Minibinder variants against an OmpR/PhoB-type domain-containing protein

A leucine in a loop of the target, flanked by a proline and a cysteine, offers a hydrophobic foothold between helices rich in glutamate. The target is an OmpR/PhoB-type domain-containing protein from Streptosporangiales, possibly a single domain of it, and the binder is a helical miniprotein of 92 residues. All structures and binding outcomes here come from computed models of the complex, not from measurement.

Target sequence: MRYRVLGPLDVQGPEGPVALSPKLRDLLATLLCHAGRPVSPGRLADVLWAGRPPGAAAETLRGYVHHLRRALGPGRLASHPAGYVLHVAAGELDATAFTAAVDRGRDAWAAGRPREAAEAFETALALWRGGAAYEEQDHLAPVHQEALRLGELRSSAVEEALEARLALGCDADLIGRLRNLVRLTPLCERPRARLALALYRTGRTAEALEVCRQGRHLLAEELGLDPGPELTALEAAILRHDPALTTHTAPGLTPSA

Starting binder sequence: GRVRVAQAFAEALLALVAALGRLPRDYEYELLTFIWLFRRAESDDERDDIVDQLDDIIDVIDGRADKDDEGLMDAIRAVRRVIDAYRRARRQ

Co-folded model of the target and the binder:
């Protein structure tokens, strides 16, 4: 059994896709958010009907649990004195694989292994198939909260992957990705600073300074602001060819003047 | 007109960005990108869609906010006031 939740909910059994009605998908998503832990029938009813269960909610829920149990096969959805438990084995849930890969990236980064860190973060990010986790079930309160948690972790992983790649050295692919990020978020200073640093490290000093100048111009024209300390210090360090700019550093250390 | 509305959004959003604290950097990127997109929108319908997206972002930030952080809550309310004023002006 494979559950993919980093996007639309997708359920793959040994014989192919498992077809589930909208209500069974809602029930499954709720149980996946609590995988391995019991969820009481009362709580499930409150989640499935937004706190307004119909008069026959207990009987209806038992029917949904019966149908879901049959769809998933034996040994997966169990009754427990405290409620229902969905058993999810190692490797069956992409959210678990994602979290584990982020943890591996962080461990590798802390150990001074930026290549292993970058590879782990990219592996984690490649698991995503959409803009949000549980895209179709975000109206369910516990599912919404888990989707936000996973989204925040994804955003952190994106930043950490970029930092690890910058520490490895700068190639045309990284520079291309940074140029695109600057184009899509032109008022954001950090993407621009990363691009300027990558250009400088590859001997493209004039381009690095032009990127800084463009940022200063846009912030002044669009926002009436001077650049913040990071972009300002980077431009100054590039102008003086500060040796710190060519040194790859551990997490939490940035080249600066 | 529209220059004043864009400036009102930019002022409120910059104050919110400054108040984000430890919240994810994605919110900063999304808020700054709104300023850019709103100014470059080609139609009132596109601007309406962009403002609806901002409203959704504000609701997410509000759901994550420490309610005791008065600076953050004040900044959230300021953005919402600009959204409301925009929507009122659009209905005329």
């Amino acid at each position: 059994m494979r559950y993919r939740v980093l996007g639309p909910l997708d359920v793959q059994g040994p014989e192919g896709p498992v077809a589930l009605s909208p209500k069974l998908r809602d029930l499954l998503a709720t149980l996946l958010c609590h995988a391995g832990r019991p969820v009481s029938p009362g709580r499930l009813a409150d989640v499935l009907w937004a706190g307004r269960p119909p008069g026959a909610a207990a009987e209806t829920l038992r029917g949904y649990v019966h149908h879901l149990r049959r769809a998933l096969g034996p040994g997966r959805l169990a009754s427990h004195p405290a409620g229902y438990v969905l058993h999810v084995a190692a490797g069956e849930l992409d959210a678990t694989a994602f979290t584990a890969a982020v943890d591996r990236g962080r461990d590798a980064w802390a150990a001074g292994r930026p290549r292993e860190a970058a590879e782990a973060f990219e592996t984690a990010l490649a698991l995503w198939r959409g803009g949000a986790a549980y895209e179709e079930q975000d109206h369910l309160a516990p599912v919404h909260q888990e989707a936000l948690r996973l989204g925040e972790l994804r955003s952190s992983a994106v930043e950490e992957a970029l930092e690890a790649r910058l520490a490895l050295g700068c190639d045309a692919d990284l520079i291309g990705r940074l140029r695109n990020l600057v184009r899509l978020t032109p008022l954001c200073e950090r993407p621009r600073a990363r691009l300027a640093l990558a250009l400088y490290r590859t001997g493209r000093t004039a381009e690095a300074l032009e990127v800084c100048r463009q940022g200063r111009h846009l912030l002044a024209e669009e926002l009436g602001l001077d650049p913040g300390p990071e972009l300002t210090a980077l431009e100054a360090a590039i102008l003086r060819h500060d040796p710190a700019l060519t040194t790859h550093t551990a997490p939490g250390l940035t080249p600066s003047a | 007109g529209r220059v004043r509305v864009a400036q009102a959004f930019a002022e409120a959003l910059l104050a919110l960005v400054a108040a984000l604290g430890r919240l994810p950097r994605d919110y900063e990127y999304e808020l700054l990108t709104f300023i850019w997109l709103f100014r470059r929108a080609e139609s009132d319908d596109e601007r309406d869609d962009i403002v609806d997206q901002l409203d959704d972002i504000i609701d997410v930030i509000d759901g994550r906010a420490d309610k005791d952080d008065e600076g953050l809550m004040d900044a959230i309310r300021a953005v919402r006031r600009v959204i409301d004023a925009y929507r009122r002006a659009r209905r005329q």

In the starting model, the binder's second helix makes most of the interface. Its Leu32, Ile35 and Trp36 gather around that loop leucine, target Leu187. Binder Tyr29 forms a hydrogen bond with target Glu159, while binder Arg39 and Arg40 form salt bridges with target Glu222. Each round makes one mutation in the best design so far and compares the variant with that design.

1. What does asparagine in place of Asp59 do? Prediction: the mutation is tolerated, with no real gain or loss. This position in the binder's third helix has no stable contact with the target before or after. Asparagine keeps roughly the shape of aspartate while removing its charge, which seems to matter little here. The starting design remains the best so far.

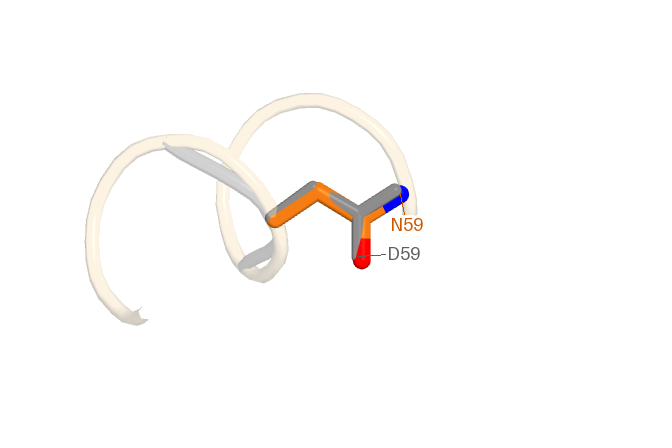
Asparagine in place of Asp59, with the old binder laid onto the new pose; close-ups show the old side chain in gray, the new in orange and target residues in blue, though none is near enough to draw here. These views use one predicted model apiece and draw its polar contacts as dashes; only those that persist from model to model count as bonds in the text.

2. How does the binder fare with arginine in place of Glu30? Prediction: the calculation favors it. Neither side chain at this second-helix position holds a steady contact with the target, so direct contacts do not explain the gain. One possibility is that a positive charge better suits a site bearing acidic residues such as target Glu152 and Glu159. Arg30 is carried forward.

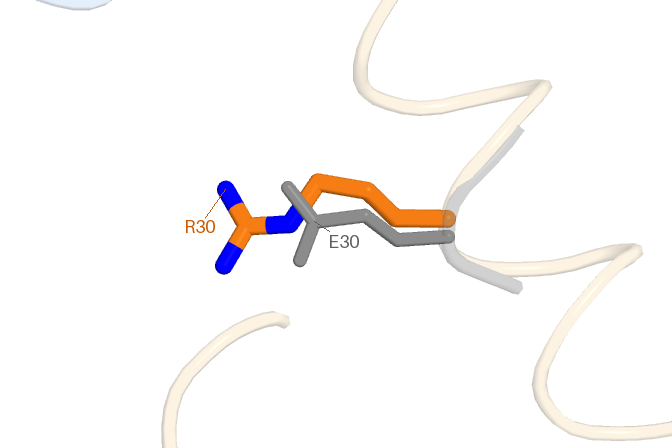
Arginine in place of Glu30, with no target residue close enough to be drawn.

3. What follows from histidine in place of Thr33? Prediction: this mutation is severely damaging. The threonine, in the second helix, only grazes target Leu184 and Thr185. With histidine, the binder cannot be placed reliably on the target, so its new contacts are unknown. A plausible reading is that the ring needs more room than this spot allows, since even a lightly touching residue can sit in a tight space. Thr33 stays.

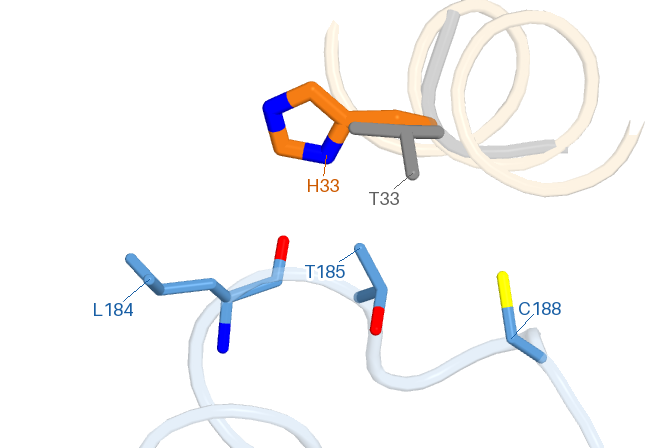
Histidine in place of Thr33, shown with target Leu184, Thr185 and Cys188.

4. What is the effect of glutamate in place of Leu14? Prediction: the variant is strongly disfavored by the calculation. From the binder's first helix, Leu14 rests against target Leu223 and Leu225, whereas the glutamate variant yields no trustworthy arrangement of the complex. Glutamate is costly to withdraw from water, and leucines offer no polar partner in return, which probably accounts for the loss. Leu14 is retained.

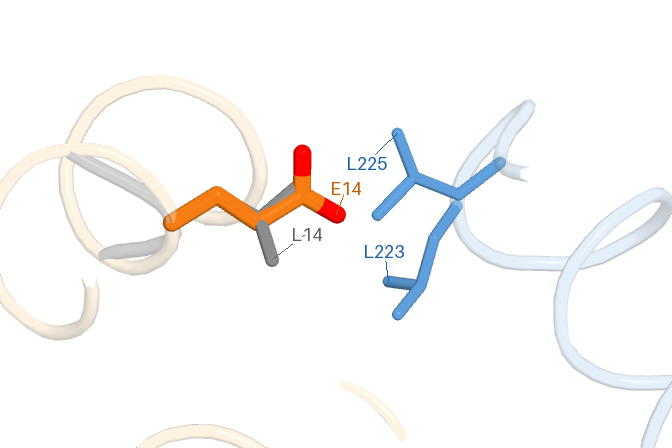
Glutamate in place of Leu14, with the variant laid onto the earlier design's pose beside target Leu223 and Leu225.

5. What happens with tryptophan in place of Asp26? Prediction: the mutation is advantageous. Near the start of the second helix, the aspartate lies against target Ser155. Tryptophan covers both Ser155 and Ser156 and forms a hydrogen bond with target Glu152. Its broad ring and NH donor seem better suited to this acidic stretch than a carboxylate is.

The binder also shifts on the target. Binder Arg30 gains a salt bridge with target Glu152, and binder Asp56 and Ile57 settle against target Leu148 and Glu152, respectively. In exchange, binder Tyr27 loses its hydrogen bond to Glu152, binder Leu14 leaves target Leu225, and binder Arg39 fits less closely against target Glu222. The benefit may reflect this whole rearrangement. Trp26 joins Arg30 in the best design so far.

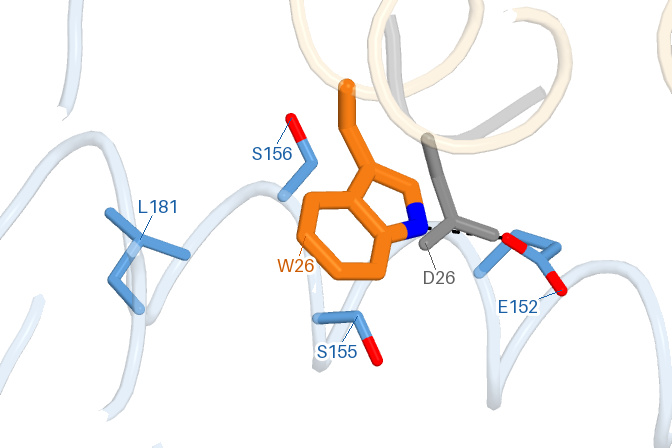
Tryptophan in place of Asp26, shown with target Glu152, Ser155, Ser156 and Leu181.

6. In the shifted pose, what does asparagine in place of Asp59 do? Prediction: it is tolerated and leaves the design about level. The third-helix aspartate now brushes target Gln145, and asparagine does the same. So faint a contact apparently does little to distinguish an acid from an amide. The mutation is not kept.

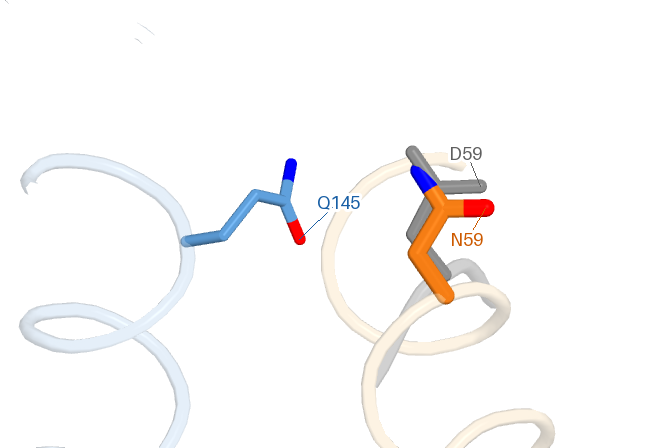
Asparagine in place of Asp59, shown with target Gln145.

7. How does tyrosine in place of Asp56 compare? Prediction: the calculation disfavors it. Either side chain at this third-helix position leans on target Leu148. Elsewhere, binder Leu14 regains target Leu225, but binder Val60 loses its contact with target Glu152. The bulky ring may nudge the third helix out of place without finding a new partner of its own. Asp56 remains.

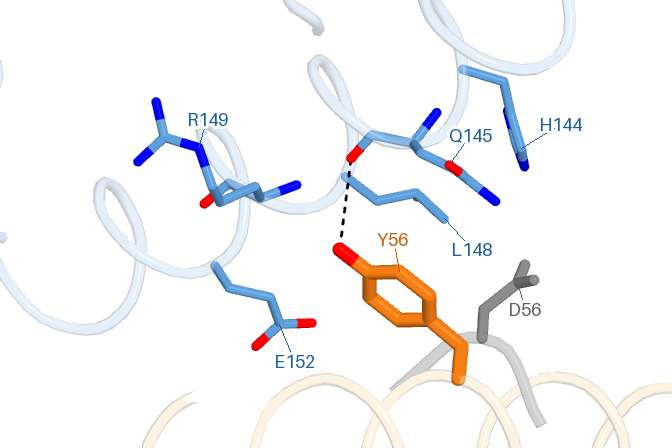
Tyrosine in place of Asp56, shown with target His144, Gln145, Leu148, Arg149 and Glu152.

8. What comes of glutamate in place of Arg64? Prediction: this charge reversal is advantageous. In the starting model, this third-helix arginine has a salt bridge with target Glu152, but in the best design so far it lacks that partner and sits near the positive charge of target Arg106. Glutamate makes no lasting contact, so the gain plausibly comes from relieving repulsion. A new contact between binder Val60 and target Arg149 may also help. Glu64 is carried forward with Trp26 and Arg30.

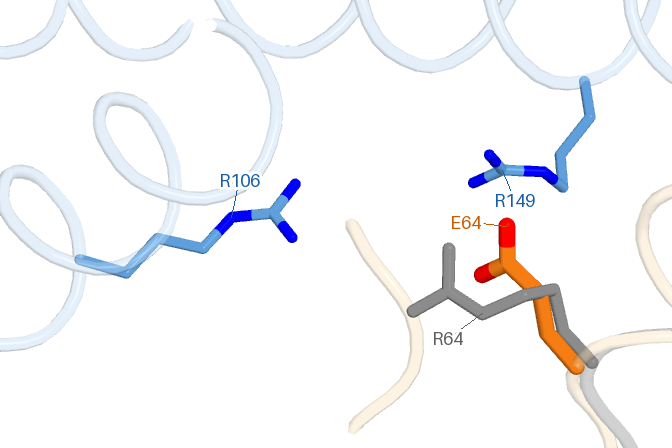
Glutamate in place of Arg64, shown with target Arg106 and Arg149.

9. With Glu64 present, what is the effect of asparagine in place of Asp59? Prediction: the calculation is indifferent. Both side chains still only skim target Gln145, suggesting that this position stays at the margin of the interface. The best design so far keeps Asp59.

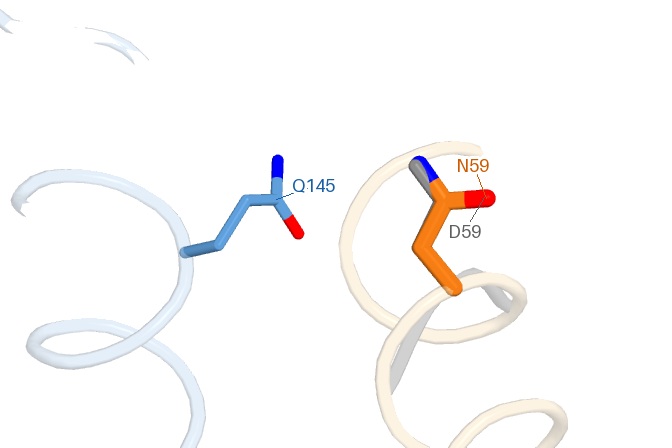
Asparagine in place of Asp59, drawn beside target Gln145.

10. How does the binder fare with glycine in place of Arg25? Prediction: the mutation is damaging. At the start of the second helix, Arg25 lies against target Arg190 despite their like charges, and glycine keeps no stable contact. Arginines can stack their flat charged groups or align their long stems, so the lost packing may outweigh any repulsion removed. Glycine may also loosen the helix. Arg25 stays.

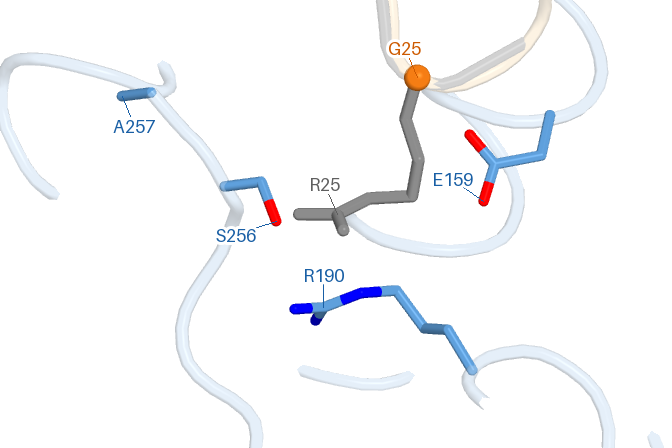
Glycine in place of Arg25, shown with target Glu159, Arg190, Ser256 and Ala257.

11. What happens with aspartate in place of Trp26? Prediction: returning to the starting residue is strongly disfavored by the calculation. Aspartate still meets target Ser155 but gives up Ser156 and the hydrogen bond to Glu152. Binder Tyr27 comes to rest on target Glu152, while binder Ile57 and Val60 lose touch with it, and Val60 also leaves target Arg149. This suggests that the tryptophan helps seat the third helix as well as making its own contacts. Trp26 is retained.

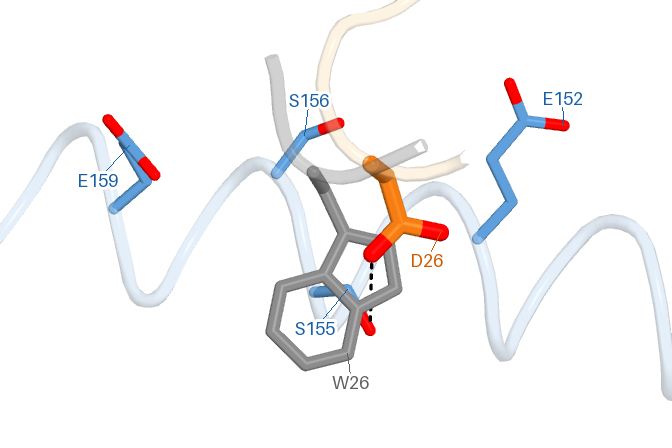
Aspartate in place of Trp26, shown with target Glu152, Ser155, Ser156 and Glu159.

12. What does tyrosine in place of Ile57 do? Prediction: it is damaging. Both residues reach target Glu152 from the third helix. With tyrosine, binder Trp26 gains packing against target Glu152, Leu181 and Thr185, yet binder Val60 parts from Glu152. The larger side chain may disturb the fit of the third helix in a way that the added contacts do not repay. The design keeps Ile57.

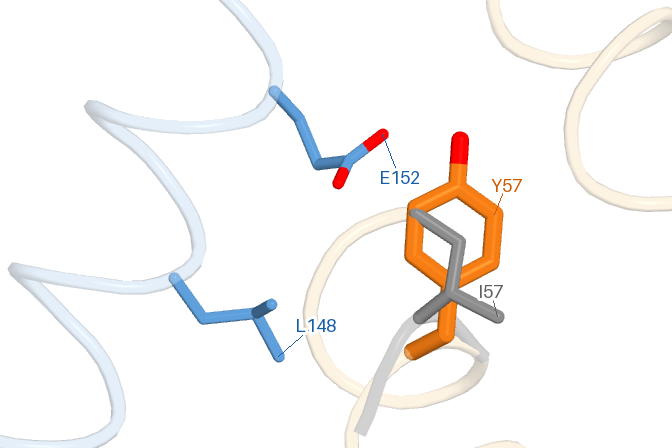
Tyrosine in place of Ile57, shown with target Leu148 and Glu152.

13. How does tyrosine in place of Trp36 compare? Prediction: the exchange is tolerated, and the design fares about the same. From the second helix, either ring nestles against target Pro186, Leu187, Leu218 and Glu222. The smaller aromatic side chain appears sufficient to cover this largely hydrophobic patch. With no clear gain, Trp36 stays.

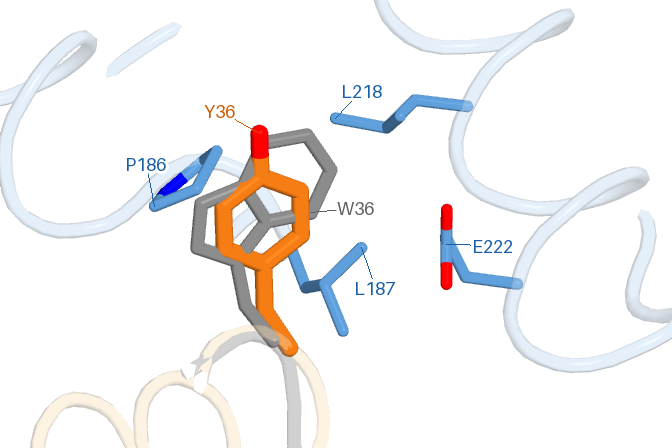
Tyrosine in place of Trp36, shown with target Pro186, Leu187, Leu218 and Glu222.

14. What follows from asparagine in place of Ile57? Prediction: this variant is disfavored by the calculation. Isoleucine sits against target Glu152, whereas asparagine hardly reaches it, although binder Trp26 gains a contact with target Thr185. Since both a large aromatic residue and a small polar one fare worse, the position seems to suit isoleucine's compact, nonpolar shape. Ile57 is kept.

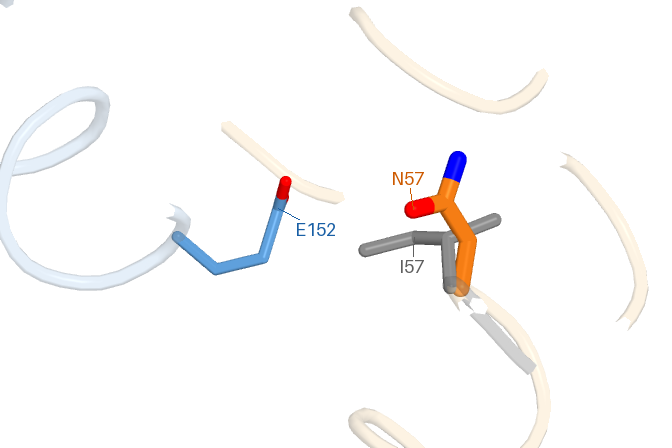
Asparagine in place of Ile57, shown with target Glu152.

The best design overall is the one from round 8, with tryptophan in place of Asp26, arginine in place of Glu30 and glutamate in place of Arg64. The calculation favors it over the start by a wide margin and models its interface with confidence.

Final binder sequence: GRVRVAQAFAEALLALVAALGRLPRWYEYRLLTFIWLFRRAESDDERDDIVDQLDDIIDVIDGEADKDDEGLMDAIRAVRRVIDAYRRARRQ

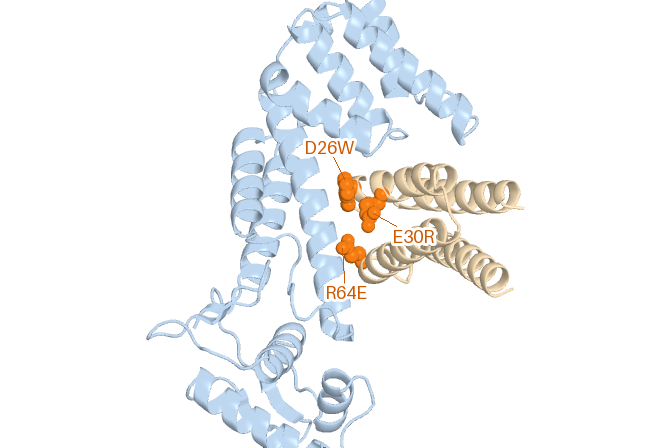
The whole final complex, with the target in pale blue, the binder in pale orange and the side chains that differ from the start as orange spheres.

Against this target, the predictions favor a binder whose second helix carries the interface. Its hydrophobic Leu32 and Ile35 cover target Leu187, together with an aromatic ring at position 36, where tryptophan and tyrosine serve about equally. The target's glutamates meet hydrogen-bond donors and positive charges: binder Trp26 and Arg30 at Glu152, Tyr29 at Glu159, and Arg39 and Arg40 at Glu222. The roles of binder positions 29, 32, 35, 39 and 40 rest on modelled contacts alone, as none is varied.

Around that core, the predictions favor keeping binder Leu14 and Arg25, with Asp56, Ile57 and Val60 seating the third helix along target Leu148, Arg149 and Glu152. In this pose they prefer glutamate to arginine at binder position 64, near target Arg106, and accept either aspartate or asparagine at 59. They argue against an acidic side chain at binder position 14 or 26, glycine at 25, histidine at 33, tyrosine at 56 or 57, and asparagine at 57.